# Side-chain changes in a minibinder against a bacterial 2Fe-2S ferredoxin-type domain

Target sequence: MLVKSEGTNSQIEVIVDGDSHHFELAENGDTILDAAIAIDADVPFACKGGVCCACKAKVMEGSVKMDVNYALDEDEVEEGYILTCQSHPTSDKVVIDFDEI

Starting minibinder, 92 residues: SDYEEMLIMLRAMLPLIEEARETEKSDIVERLTNLYLRIADMVMSGEVDRKEVEEIFRELFEAAKEMKSKRLRRSMMNLGISMRKILKRMIN

Here is the predicted structure of the unmutated complex.
Amino acid sequence: MLVKSEGTNSQIEVIVDGDSHHFELAENGDTILDAAIAIDADVPFACKGGVCCACKAKVMEGSVKMDVNYALDEDEVEEGYILTCQSHPTSDKVVIDFDEI
Amino acid sequence: SDYEEMLIMLRAMLPLIEEARETEKSDIVERLTNLYLRIADMVMSGEVDRKEVEEIFRELFEAAKEMKSKRLRRSMMNLGISMRKILKRMIN
């Protein structure tokens, strides 16, 4: 529990290479990608600008909002895929799986 | 614009190649560096040939699949998918 802010913190679980990483994140804080990097989760990324799918992952539980999305089509979003470099949690618990592609 | 998106992705390719110098075989790094330069040439010249695009990305995905680092492999694979999609719209 390295990062905590008062108010609307969400409990985030990130799965990558079969390992689970847990942290707290406020909706108005960092992106899910940056928070995962900050706790040394080995998550993929490249542009961090919403124009490529290098940071793509799937929401398995909970909900997020994306600041921008220039890389995922409507079908992918409907299936639960997100650009983690643009994503912020909008539910109390969020589970993100980078291994589901 | 497609041009601006390609420039952003092309810039994002460089840190991945630089990190690969520390973790991957030198031939993989040489292949990815060559591919970066070929993509950059097409973007900067505006001469985007269909056969060249298909050849470049076939080679990029082959090189990326050989990477030992799972994170770099996934990052490069997905960056390649995104660049290929945009560059195909620029074919002339």
């Amino acid at each position: 529990m390295l990062v905590k802010s008062e108010g609307t913190n969400s409990q985030i679980e990130v799965i990558v290479d079969g390992d689970s990483h847990h942290f707290e994140l406020a909706e108005n804080g960092d992106t899910i990608l940056d928070a995962a990097i900050a706790i040394d989760a080995d998550v993929p990324f490249a542009c961090k600008g919403g124009v490529c799918c290098a940071c793509k992952a799937k929401v398995m539980e909970g909900s997020v909002k994306m600041d921008v999305n220039y890389a995922l089509d409507e079908d992918e979003v409907e299936e639960g895929y997100i650009l983690t470099c643009q994503s912020h949690p909008t539910s109390d618990k969020v589970v993100i799986d980078f291994d589901e592609i | 614009s497609d041009y601006e998106e390609m420039l952003i992705m092309l810039r994002a390719m460089l840190p991945l190649i630089e990190e690969a110098r520390e973790t991957e075989k030198s031939d993989i790094v040489e292949r990815l560096t060559n591919l970066y330069l070929r993509i950059a040439d097409m973007v900067m010249s505006g001469e985007v040939d269909r056969k060249e695009v298909e050849e470049i990305f076939r080679e990029l995905f082959e090189a990326a699949k050989e990477m030992k680092s799972k994170r770099l492999r996934r990052s490069m694979m997905n960056l390649g998918i995104s660049m290929r999609k945009i560059l195909k719209r620029m074919i002339n």

The target is a bacterial 2Fe-2S ferredoxin-type domain-containing protein, and the site lies mostly on its loops. Target residues V43 to C47 and V51 to A54 form a largely nonpolar surface, with the acidic D42 and D99 nearby. The binder meets it with helices 1 and 4.

All structures and binding changes here are computed predictions, not experimental observations. Each variant is compared with the parent sequence, meaning the best design up to that point.

## 1. Position 9

In which direction does M to L at position 9 push binding? Downward, in the prediction. On helix 1, the binder's M9 rests against target V51 and C52, whereas the leucine variant cannot be placed with confidence. Flexible methionine may fit this surface better than branched leucine.

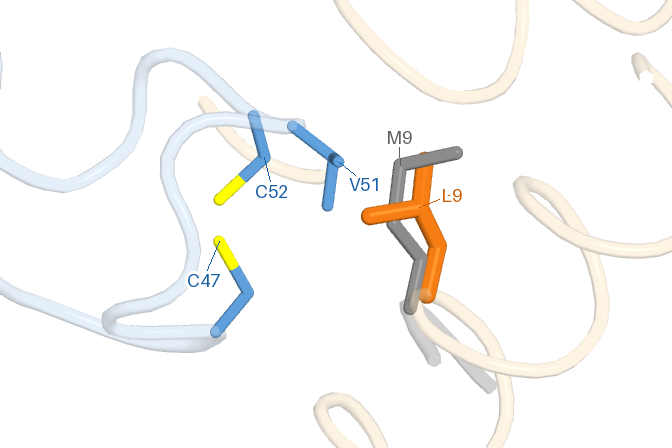
M to L at position 9, with the old side chain in gray, the new one in orange, and target C47, V51 and C52 in blue. In every panel, a dashed line is a polar contact in that particular model; the description keeps to bonds found in a majority of the models.

## 2. Position 74

How would R to F at position 74 change the binder's engagement with the target? Predicted engagement stays about the same, so arginine is kept. On helix 4, it contacts target P44 and F98, hydrogen-bonds to the F98 backbone and forms a salt bridge with D99. Phenylalanine lies against target P44 and I101, and this nonpolar contact may offset the lost polar bonds.

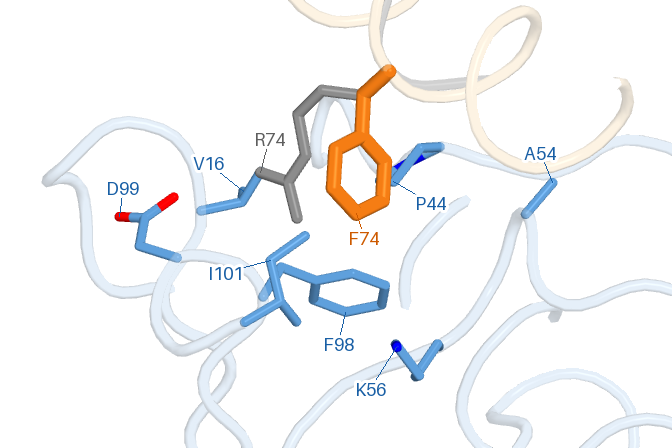
R to F at position 74, with target residues including P44, F98, D99 and I101.

## 3. Position 75

Does S to F at position 75 weaken or strengthen binding? It is predicted to weaken it greatly. The binder's S75, on helix 4, hydrogen-bonds to the backbone of target F45, and with phenylalanine no reliable binding arrangement emerges. The ring cannot make that bond and is probably too large to sit so near the target's backbone.

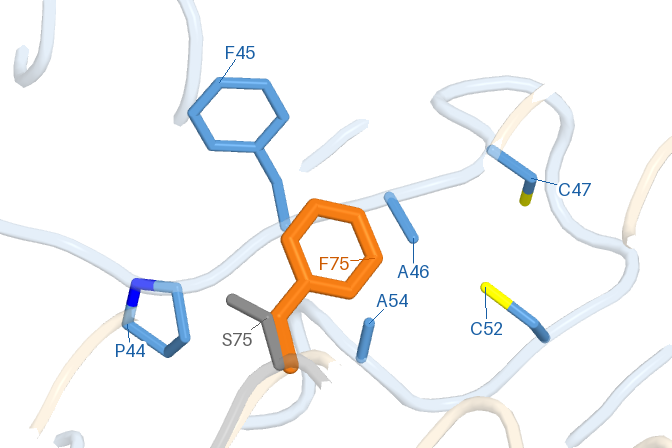
S to F at position 75, laid onto the parent's pose, near target P44, F45 and A46.

## 4. Position 5

Is E to R at position 5 something I'd regret ordering? No, predicted binding improves, and R5 enters the parent sequence. Glutamate at this helix 1 position touches target V51, while arginine also reaches target Y70. Its longer side chain suits contact with an aromatic ring, which may outweigh the loss of the hydrogen bond from binder R74 to target F98.

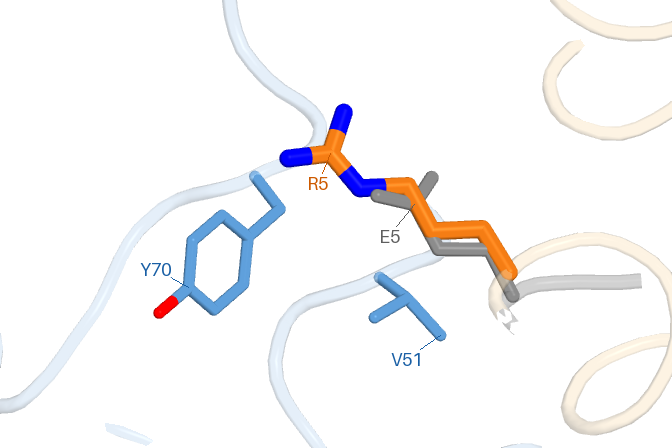
E to R at position 5, with target V51 and Y70.

## 5. Position 79

Does L to Y at position 79 strengthen the binder's hold? No, modelled binding gets much weaker. The binder's L79, on helix 4, sits against target A46 and C52, and the tyrosine variant has no dependable placement. This nonpolar patch probably lacks room for a longer side chain with a polar tip.

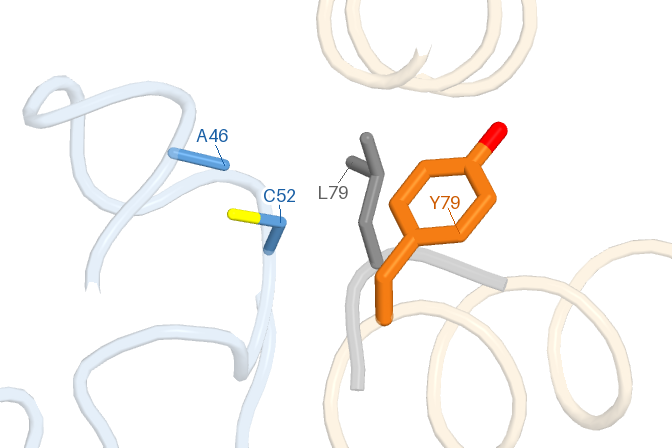
L to Y at position 79, with target A46 and C52.

## 6. Position 75

With R5 now in the binder, which way does S to F at position 75 push binding? Sharply downward again, by prediction. Serine's hydrogen bond to target F45 is given up, and the binder's placement becomes uncertain. The change on helix 1 does not appear to compensate.

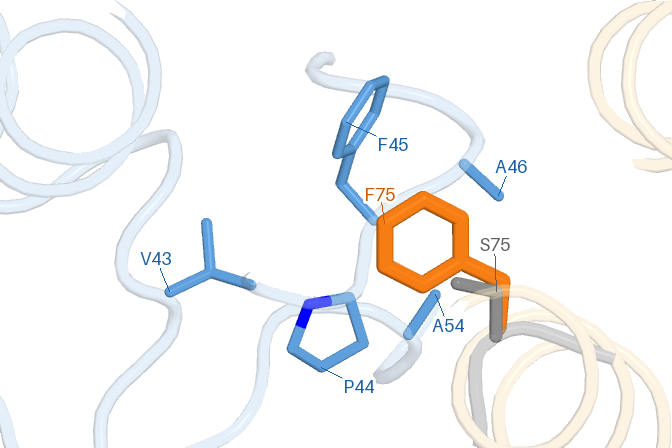
S to F at position 75, laid onto the parent's pose, near target V43, P44, F45 and A46.

## 7. Position 81

How would I to M at position 81 change engagement? It weakens computed engagement. Isoleucine on helix 4 touches target C53, but methionine keeps no consistent contact. Binder R5 gains a hydrogen bond to the backbone of target V51, apparently too little to replace the contact made by the more rigid isoleucine.

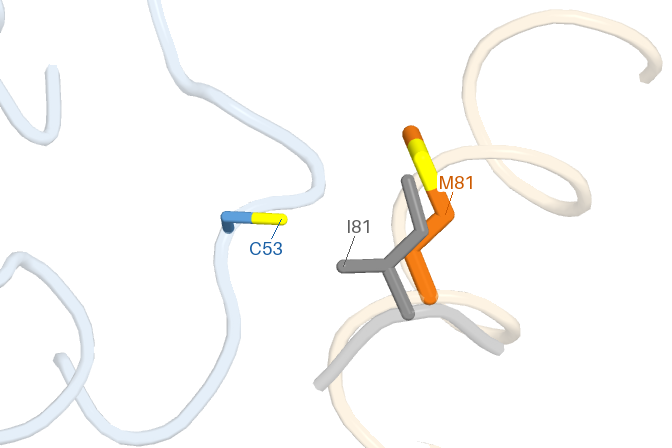
I to M at position 81, with target C53.

## 8. Position 70

Does K to I at position 70 weaken or strengthen binding? Neither; the prediction is roughly steady, and lysine stays. Either side chain on helix 4 only grazes target D17, which suggests that the positive charge contributes little here.

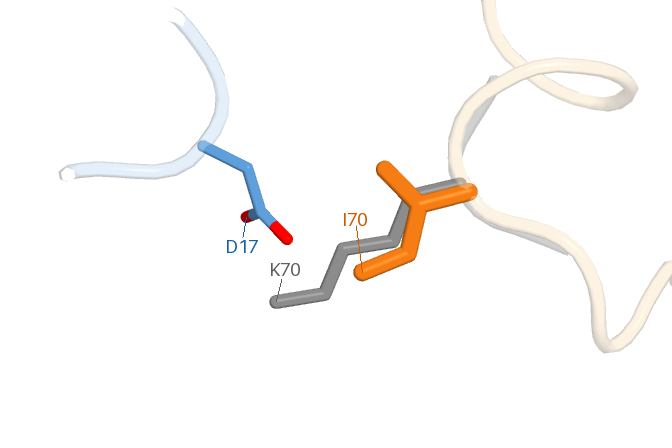
K to I at position 70, with target D17.

## 9. Position 85

Would I regret ordering K to Y at position 85? Probably; predicted binding gets worse. The binder's K85, on helix 4, forms a salt bridge with target D73, while tyrosine finds no lasting partner. Losing that charge pair is the likely cost.

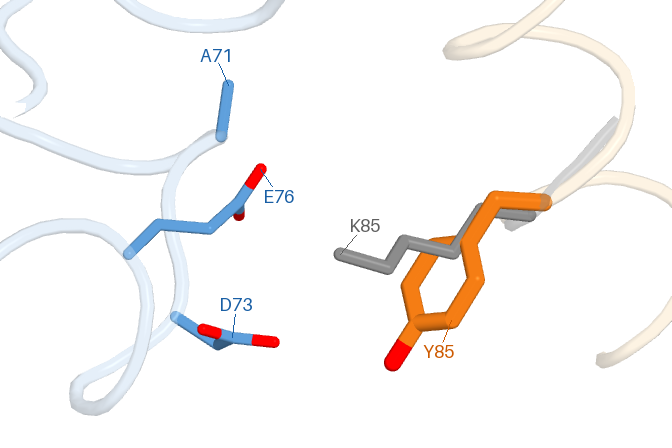
K to Y at position 85, with target A71, D73 and E76.

## 10. Position 12

Does A to S at position 12 strengthen the binder's hold? No, modelled binding stays roughly where it was, and alanine is kept. Both residues on helix 1 fit against target A46 and C47, and in the variant binder K70 also settles against target D17. Serine seems small enough to be tolerated, with no evident benefit from its hydroxyl.

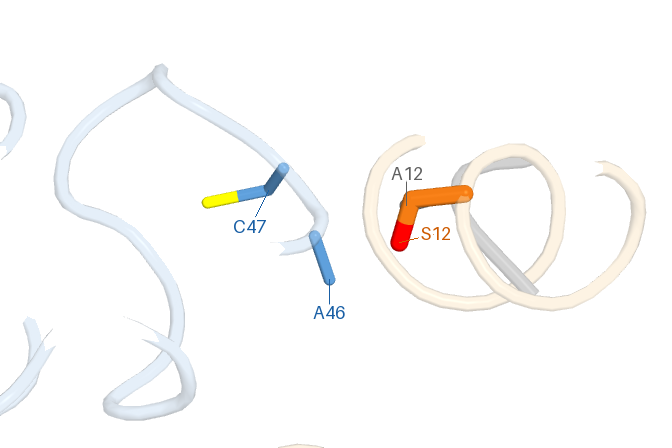
A to S at position 12, with target A46 and C47.

## 11. Position 59

In which direction does E to D at position 59 push binding? Nowhere much; predicted binding stays put, as does the parent sequence. Neither residue on helix 3 keeps contact with the target, so shortening the acidic side chain presumably goes unfelt at the interface.

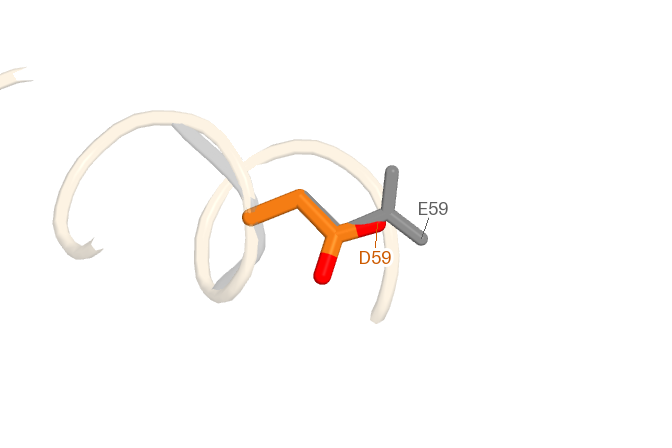
E to D at position 59, with no target residue close enough to draw.

## 12. Position 71

How would R to Y at position 71 change engagement? It is expected to weaken it severely. The binder's R71, on helix 4, lies along target D42, V43 and P44 and forms a salt bridge with D42. The tyrosine variant cannot be positioned reliably, perhaps because a rigid, neutral ring supplies neither the charge nor the flexible reach.

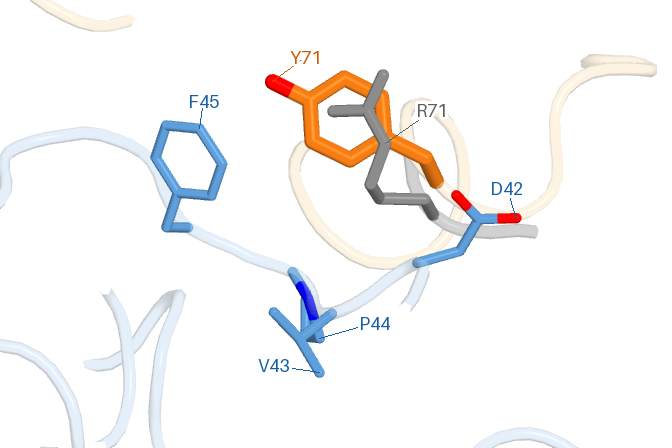
R to Y at position 71, with target D42, V43, P44 and F45.

## 13. Position 86

Does I to T at position 86 weaken or strengthen binding? It strengthens predicted binding, and T86 joins R5 in the parent sequence. Neither residue at this helix 4 position makes sustained contact with the target, so direct contacts do not explain the gain. The effect may be indirect, since binder R74 regains its packing and backbone hydrogen bond with target F98.

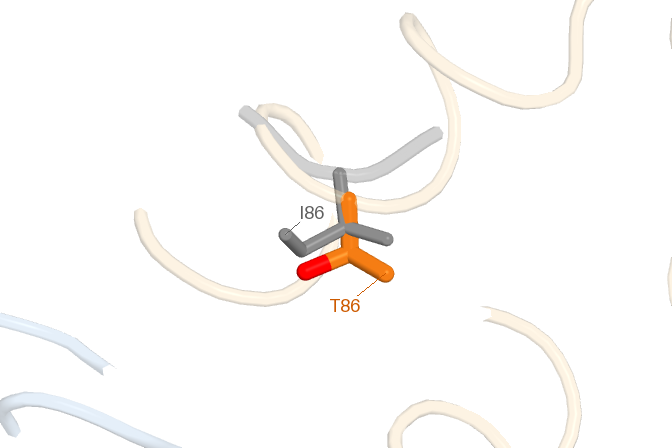
I to T at position 86, with no target residue close enough to draw.

## 14. Position 71

Is R to K at position 71 a change I'd regret ordering? Probably; computed binding gets worse. Lysine still touches target D42 and V43 but loses P44 and the D42 salt bridge, although binder K70 gains contact with target D17. Positive charge alone seems insufficient without arginine's length and broad guanidinium group.

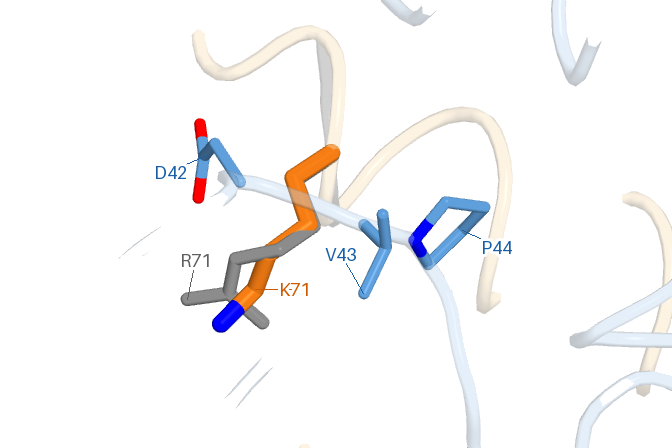
R to K at position 71, with target D42, V43 and P44.

## 15. Position 12

Does A to V at position 12 strengthen the binder's hold? No, predicted binding is far weaker. Alanine fits against target A46 and C47, but the valine variant yields no trustworthy complex. Since serine is tolerated, the likely problem is valine's branched bulk in a tight space.

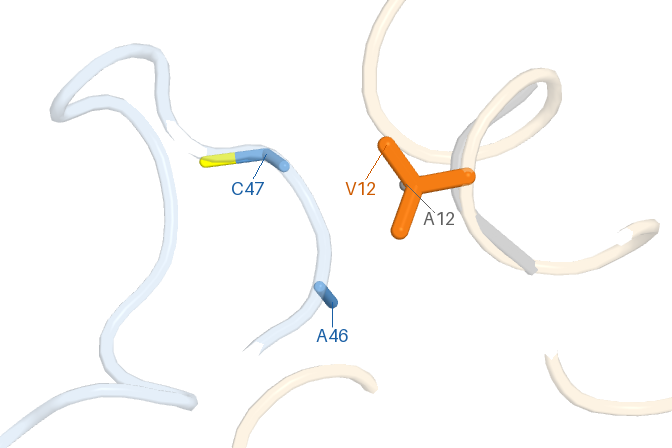
A to V at position 12, laid onto the parent's pose, with target A46 and C47.

## 16. Position 71

In which direction does R to E at position 71 push binding? Steeply downward in the prediction, leaving the binder's placement in doubt. Where arginine pairs with target D42, glutamate brings a like charge that probably repels it. Of the replacements tried here, only lysine keeps the positive charge, and it costs the least.

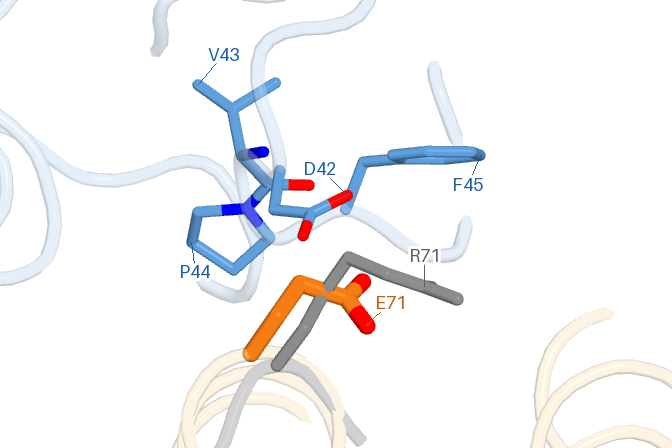
R to E at position 71, with target D42, V43, P44 and F45.

## 17. Position 78

How would N to G at position 78 change engagement? It greatly strengthens predicted engagement, and G78 is carried forward. Asparagine on helix 4 contacts target C53 and A54 and hydrogen-bonds to the C53 backbone, whereas glycine only brushes them. Binder R74 also loses a salt bridge with target D17. These losses do not explain the gain, though removing the side chain may relieve crowding against the target loop.

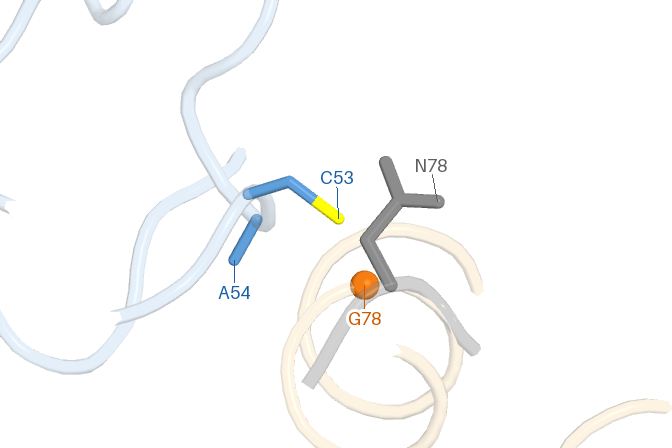
N to G at position 78, with target C53 and A54.

## The resulting design and what the target wants

The best design combines E to R at position 5, N to G at position 78 and I to T at position 86. It is predicted to bind far better than the starting design, with a confidently modelled interface.

Final sequence: SDYERMLIMLRAMLPLIEEARETEKSDIVERLTNLYLRIADMVMSGEVDRKEVEEIFRELFEAAKEMKSKRLRRSMMGLGISMRKTLKRMIN

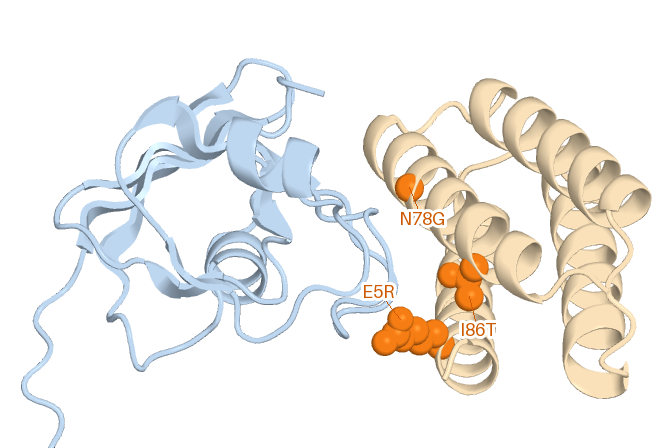
The whole final complex, with the target in pale blue, the binder in pale orange and the side chains that differ from the start as orange spheres.

The predictions favor a close fit to the target's cysteine-rich loop. On binder helix 1, that means a small residue at position 12, methionine at 9 and arginine at 5, which reaches target Y70. On helix 4, they favor serine at 75 for its backbone hydrogen bond, glycine at 78, and the aliphatic L79 and I81. Binder I8 and S82 also contact this loop, but no variant tests them.

Around this center, the predictions favor basic binder residues facing target acids: arginine specifically at 71 for D42, and lysine at 85 for D73, although that pair is not among the final design's main contacts. Binder position 74 accepts arginine or phenylalanine, and threonine is preferred to isoleucine at 86 for reasons that remain unclear.

The predictions argue against added bulk at binder positions 12, 75 and 79, against neutralizing or reversing the charge at 71, and against assuming that similar side chains are interchangeable at 9, 71 or 81.